# A nanobody against the helical surface of Jac1

An exposed methionine, with acidic side chains close by, marked the helical site studied here on Jac1, a mitochondrial J-type co-chaperone of *Schizosaccharomyces pombe*. All structures were computed, and every effect came from comparing predicted interfaces rather than from measurement.

Target sequence: FHSSSCQSEAKNFYKQFEGDISDPPPKGPFDIDLGALKSSYLRKMKTLHPDVAQGKDAALAQRDSAELSKAYNTLKAPLTRAEYILQLQGINPVSEDISNSDPEFLMEIMDVHENISASRDSPEKLLQLSQENQGRKVQEINEIRKAMESSNWDSALLYVNRLRYWNTIDKILHDL

Starting nanobody, numbered sequentially rather than by an antibody scheme: EVQLVESGGGLVQPGGSLTLSCAASGFTFSSNMMAWYRQAPGKKRELVAGITSGGSTVYADSVKGRFTISRDNAKNSVYLQMNSLRAEDTAVYYCATRTWGKYTYMDVWGQGTLVTVSS

Folding the sequences together gives this model.
Amino acid sequence: FHSSSCQSEAKNFYKQFEGDISDPPPKGPFDIDLGALKSSYLRKMKTLHPDVAQGKDAALAQRDSAELSKAYNTLKAPLTRAEYILQLQGINPVSEDISNSDPEFLMEIMDVHENISASRDSPEKLLQLSQENQGRKVQEINEIRKAMESSNWDSALLYVNRLRYWNTIDKILHDL
Amino acid sequence: EVQLVESGGGLVQPGGSLTLSCAASGFTFSSNMMAWYRQAPGKKRELVAGITSGGSTVYADSVKGRFTISRDNAKNSVYLQMNSLRAEDTAVYYCATRTWGKYTYMDVWGQGTLVTVSS
Repeated sequence: FHSSSCQSEAKNFYKQFEGDISDPPPKGPFDIDLGALKSSYLRKMKTLHPDVAQGKDAALAQRDSAELSKAYNTLKAPLTRAEYILQLQGINPVSEDISNSDPEFLMEIMDVHENISASRDSPEKLLQLSQENQGRKVQEINEIRKAMESSNWDSALLYVNRLRYWNTIDKILHDL
Repeated sequence: EVQLVESGGGLVQPGGSLTLSCAASGFTFSSNMMAWYRQAPGKKRELVAGITSGGSTVYADSVKGRFTISRDNAKNSVYLQMNSLRAEDTAVYYCATRTWGKYTYMDVWGQGTLVTVSS
């Protein structure tokens, strides 16, 4: 009997914080109250700390604490949260068939890389490019929110792929 | 005010050629990517060709090898050379750009110029 395509309710990341955050789209909003999420995470981690658990319970607490940390780190960031929601819908968030065959998007990416290369010796221009890239990320997150809350999963996947690229651009700009 | 004005459309026979022009004003032309889109009756507007601020180009598969986009920053103009025209190239062609602070779609469009390829 195969259970890998159905995440157990104990392993659903939203269920780890049940009562403290809303359900995922389409039932609930895409946005999460990050303060509530962090508070829930810290409270639950306190009861799972190895110093509190003993024997067999200590080994289970270590595994459960690792699972809770993974859930928290996944849900706190918009990109990984969106990827996880797509996985809950049975959609591979990194499918090659949906990524980067779009010449319009390719043109955008090429233009951004050219501007970064041309601005490498100007901290002021690099800061401006970073600010522009934050604008790109906000715009993609808004489109992800709209798509997921209307159950438009093809659009959600499209915008998740775009957000992933802009996160990579952030890393490039940060490492300069 | 940002404006894009296309010209050069017309009636042409299959196998013929046309050059479309787009004059731009109201923004720093050399800093912006430029693109040509087209829309045939009953179809969605589609990218034909794009050119980055640095001069790199992209093309839709349906026009590769036949169409060439270019820009002249001194004249604030972008051009589309269309060769080996086919009936399926019949459409209204639009010049478009993305202004500063717009990131997910083209936000300035010309009025369009009609290209009809017919025998």

That methionine, target M107, lay against binder M33 and V58. The nanobody's framework met target P103 and E104, its CDR2 loop hydrogen-bonded to D111, E114 and N115, and CDR3 reached toward E132.

## The methionine patch

The first step changed V to F at position 58, where the valine had rested on target M107. The variant was predicted to bind worse and was set aside. The phenylalanine touched target L106, M107 and M110, but binder L47 lost its contact with target P103. The larger ring may have gained its own packing at a neighbour's expense.

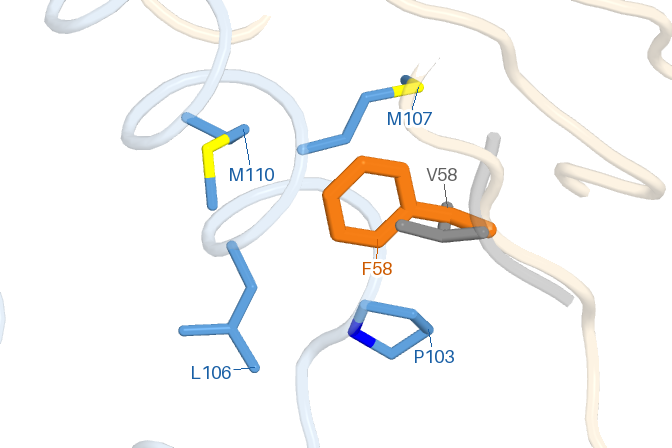
V to F at position 58, with the old side chain gray, the new one orange, and target P103, L106, M107 and M110 blue. Throughout, dashed lines are the polar contacts of just the one model drawn; the discussion ignores those that don't recur across predictions.

## The edge of CDR1

Binder N32 had no lasting contact with the target, and the next step changed N to R at this position. Predicted affinity stayed about the same, so the starting design remained the running best. The arginine only grazed target E132, probably too lightly for the opposite charges to matter.

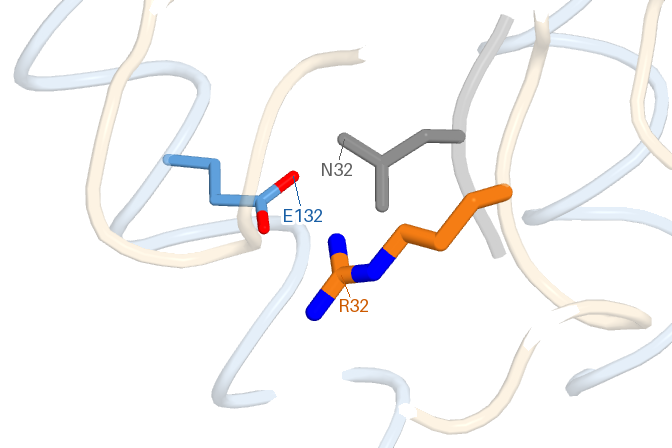
N to R at position 32, beside target E132.

The same unengaged residue was then changed from N to W. This edit was predicted to strengthen binding and was carried forward. The tryptophan found no stable contact either, but the nanobody shifted on the target. Binder R98 gained a salt bridge to target E104 and binder W100 settled against target G135 and R136, while binder G54 and Y103 gave up some contacts. The benefit was presumably indirect, arising from how the loops sat.

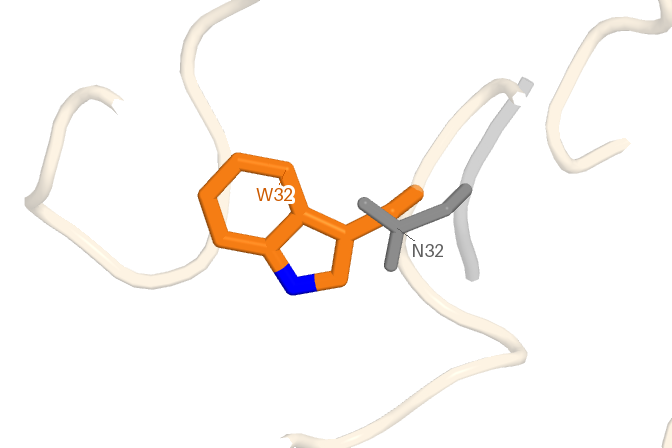
N to W at position 32, with no target residue near enough to draw.

## The loops across the helices

One step combined S to H at position 53, T to Q at 99, W to Q at 100 and Y to K at 103. S53 had hydrogen-bonded to target D111 and N115, and T99 had brushed E108 and R136. W100 had lain against target E132, G135, R136 and Q139, and Y103 had met Q128, Q131 and E132.

Predicted affinity was lower, and the edits were dropped. The histidine bonded to target E114 in place of the serine's partners, and none of the new CDR3 residues held on to the target. Losing broad aromatic surfaces and a compact hydrogen-bonding side chain could each have been costly, but their effects could not be separated.

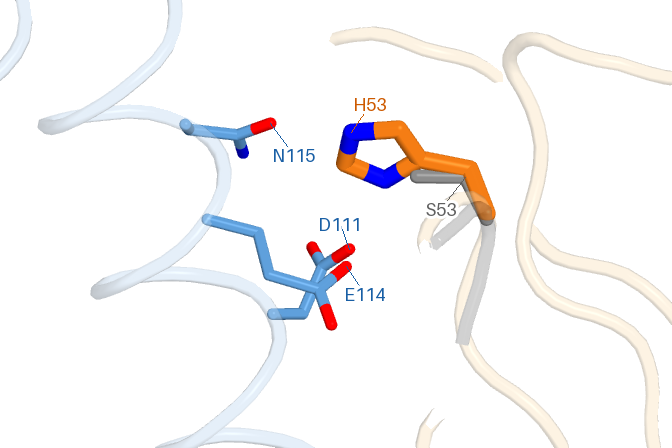
S to H at position 53, with the old binder laid onto the new pose near target D111, E114 and N115.

Next came S to D at position 31, W to Y at 32, M to Y at 33, T to V at 99 and G to S at 101. Of the old residues, only M33 had been well engaged, against target M107, E108 and D111. T99 and G101 had made glancing contacts, and S31 and W32 none that lasted.

The combination was predicted to bind more tightly and became the running best. Y33 covered target M107 and D111, D31 made a backbone hydrogen bond with target N115, and the other new residues stayed free. Binder G54 regained its bond to target E114, V58 reached L106, and R98 moved its salt bridge from E104 to E108. An aromatic ring suits a methionine's polarizable sulfur, which may have helped, though no edit could be credited alone.

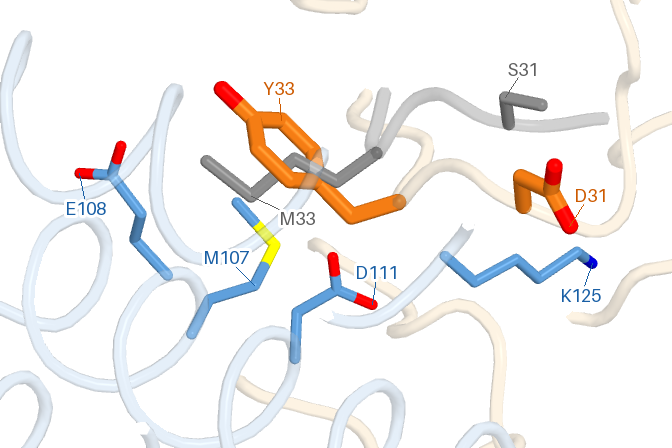
M to Y at position 33 and S to D at 31, with target M107, E108, D111 and K125.

The following step changed S to D at position 30, Y to W at 33 and M to L at 34. S30 had lacked a regular partner, Y33 had covered target M107 and D111, and M34 had skimmed M107. Predicted binding was essentially unchanged, and the running best stood. Each replacement behaved much like its predecessor, suggesting that either ring could serve at position 33.

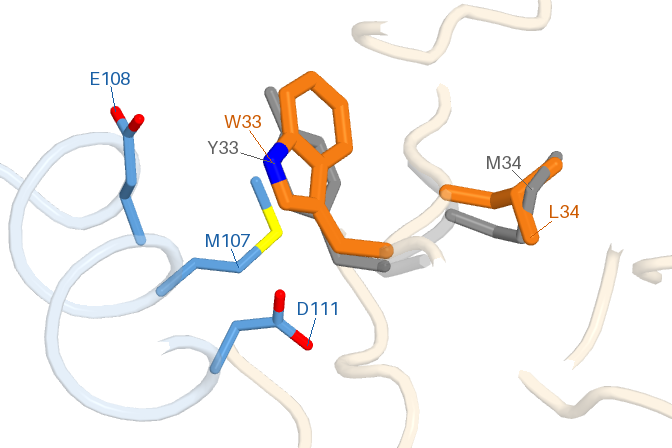
Y to W at position 33 and M to L at 34, with target M107, E108 and D111.

S to K at position 56 was paired with Y to Q at 103. The serine had hydrogen-bonded to target E114, and the tyrosine had leaned on Q131 and Q134. Together the edits were predicted to weaken binding, and neither was kept. K56 lay against target M110 without pairing with E114, while Q103 had no stable partner. Binder W100 also left target G135 and R136. New hydrogen bonds from binder Y32 and R98 apparently did not make up for these losses.

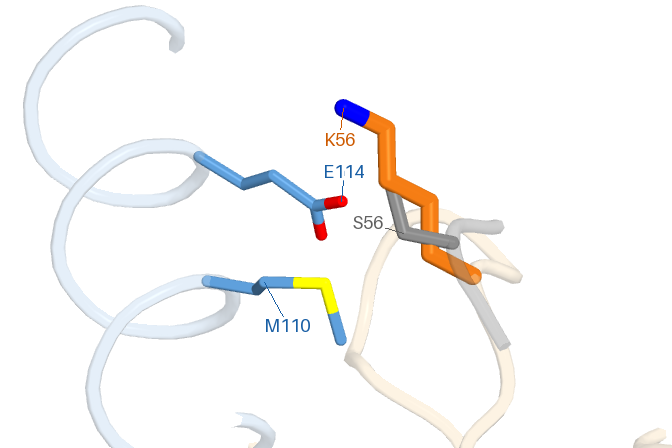
S to K at position 56, with target M110 and E114.

## CDR1 and CDR2 beside the acidic residues

The next edits were D to E at position 31 and V to I at 99. D31 had made a backbone hydrogen bond with target N115, whereas V99 had no persistent contact. The variant was predicted to bind about as well and was not adopted. E31 merely brushed N115 and I99 stayed free, so that bond seemed dispensable.

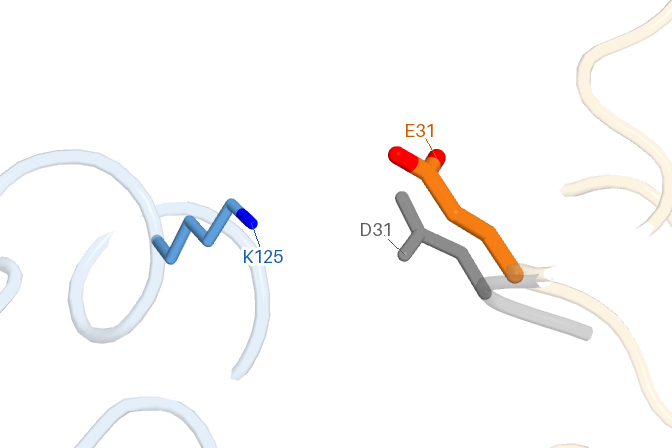
D to E at position 31, with target K125.

Another step changed D to R at position 31 and Y to W at 33, replacing the residues that met target N115 and the M107 and D111 pair, respectively. It was predicted to boost binding slightly, giving a new running best. R31 formed a salt bridge with target E132, and W33 kept the ring's packing while adding a hydrogen bond to target E108. Binder S53 lost its bond to target N115. Because tryptophan had brought no evident gain in an earlier combination, the charge reversal near an acidic surface was a plausible contributor, although it was never tested alone.

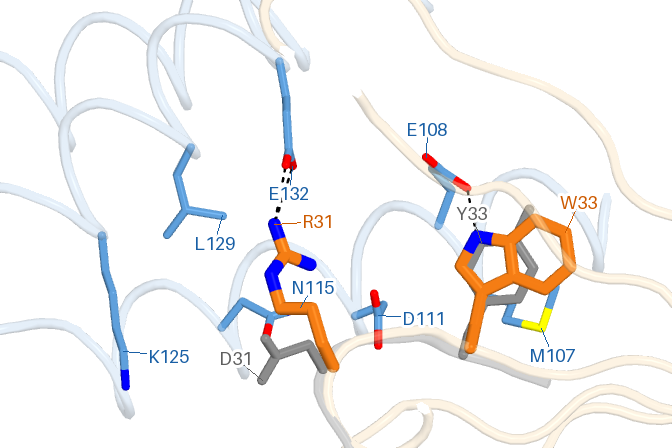
Y to W at position 33 and D to R at 31, with target M107, E108, D111, N115, K125, L129 and E132.

M to V at position 34 then accompanied S to R at 56. M34 had only grazed target M107, while S56 had touched M110 and hydrogen-bonded to E114. Predicted affinity hardly moved, and the running best was retained. V34 remained peripheral, but R56 lay along both of the serine's partners, bonding to the backbone of M110 and forming a salt bridge with E114. Binder W100 and K102 lost some packing, which may have offset the gains.

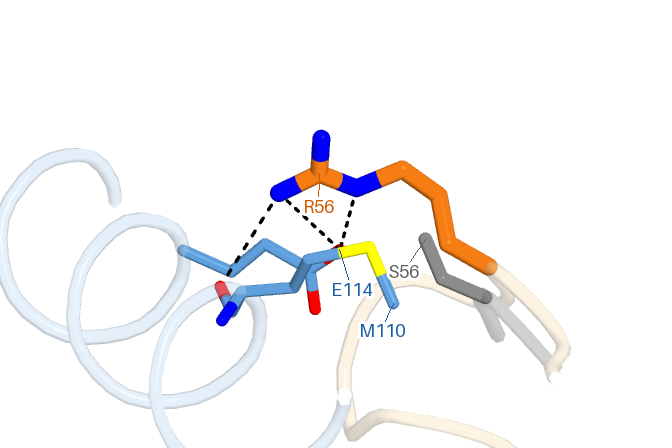
S to R at position 56, with target M110 and E114.

## CDR3 and the framework face

A further step changed M to L at position 34, A to M at 60 and R to K at 98. In the running best, M34 had skimmed target M107, and neither A60 nor R98 had a lasting contact. This design was predicted to bind more weakly and was discarded. K98 formed salt bridges with target E104 and E108, while L34 and M60 added nothing. However, binder Y37, S56 and V58 lost packing against target E104, M110 and L106, respectively. Exposed charge pairs compete with water and may have been poor compensation for that close fit.

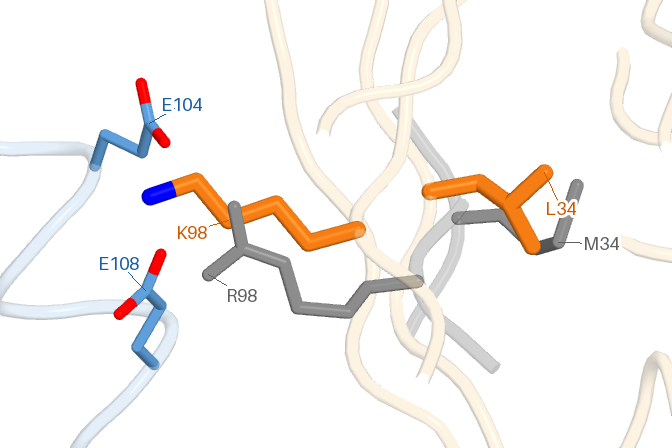
R to K at position 98 and M to L at 34, with target E104 and E108.

K to Q at position 102 was tested alone. The lysine had rested on target Q131 and shared a backbone-to-backbone hydrogen bond with E132. The edit left predicted binding much as it was and was not carried forward. Glutamine preserved both interactions, implying that the positive charge mattered little here.

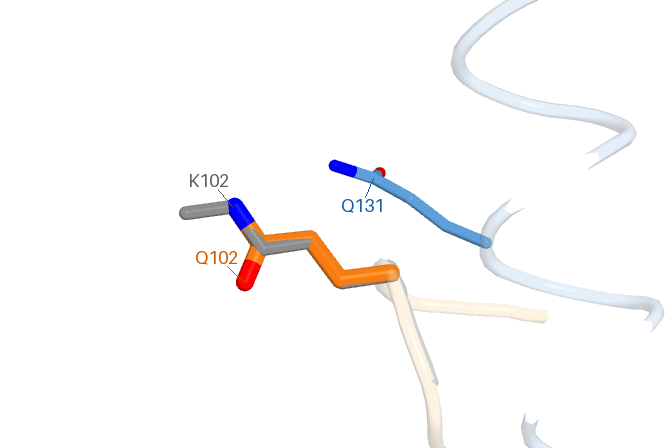
K to Q at position 102, with target Q131.

M to L at position 34 and A to M at 60 returned, now with R to Y at 98. As before, the old residues had offered only a light touch between M34 and target M107. Predicted affinity was slightly lower, so the running best stayed. Y98 just reached target E104, L34 grazed M107, and M60 remained free. These contacts did not explain the decline.

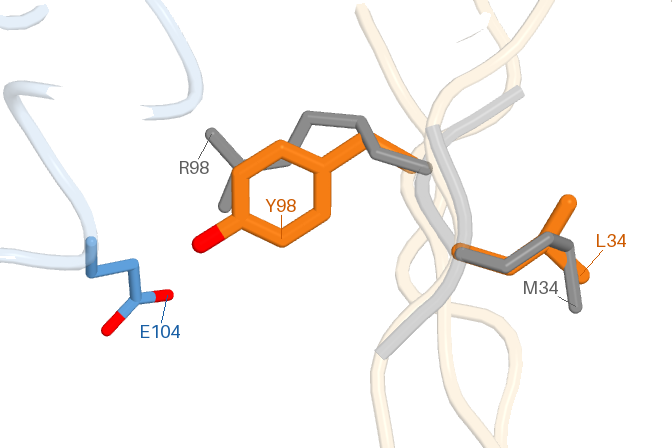
R to Y at position 98 and M to L at 34, with target E104.

R to S at position 31 was combined with A to S at 35 and A to M at 60. R31 had paired with target E132, A35 had brushed M107, and A60 had been unengaged. The set was predicted to diminish binding and was rejected. S31 barely reached target N115, S35 still brushed M107, and binder S56 and V58 lost packing on target M110 and P103. The missing salt bridge was a likely cause. Yet every variant carrying M60 had fared worse, so an indirect cost from that residue remained possible.

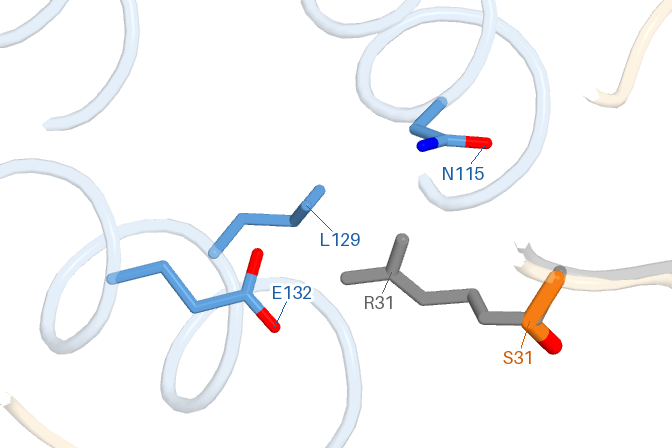
R to S at position 31, with target N115, L129 and E132.

## The whole interface

The best design overall came from the step that introduced R31 and W33 together, and it was predicted to bind far better than the start. It carried S to R at position 31, N to Y at 32, M to W at 33, T to V at 99 and G to S at 101.

Final sequence: EVQLVESGGGLVQPGGSLTLSCAASGFTFSRYWMAWYRQAPGKKRELVAGITSGGSTVYADSVKGRFTISRDNAKNSVYLQMNSLRAEDTAVYYCATRVWSKYTYMDVWGQGTLVTVSS

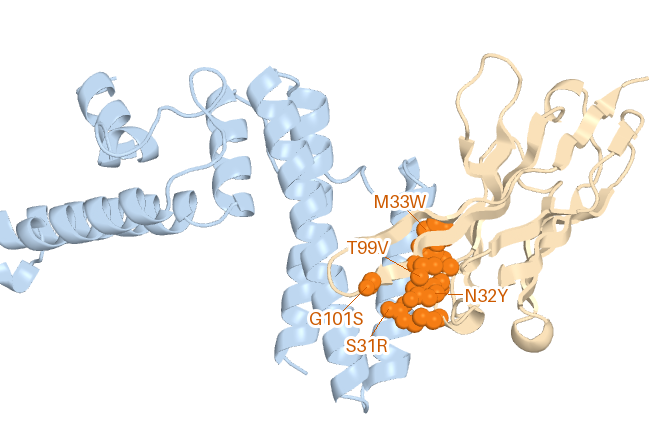
The final complex, with the target pale blue, the binder pale orange, and side chains that differ from the start as orange spheres.

The predictions favored an aromatic residue at binder position 33 over target M107 and D111, and an arginine at 31 within reach of target E132. An aromatic residue at 32 appeared to help indirectly. Small CDR2 residues, T52, S53, G54 and S56, supplied hydrogen bonds to target D111 and E114, although arginine was tolerated at 56. Binder Y37 and L47 held the area around target E104, and compact V58 fitted the hydrophobic patch. In CDR3, the favored design laid the rings of W100, Y103 and Y105 along the target helix from Q131 to Q139, while position 102 accepted lysine or glutamine.

The predictions argued against a bulky ring at position 58. Less certainly, because the edits came in groups, they also disfavored histidine at 53, lysine at 56, methionine at 60, replacing R98, and trading the rings at 100 and 103 for flexible polar side chains. Added contacts did not reliably raise predicted affinity when packing was lost elsewhere.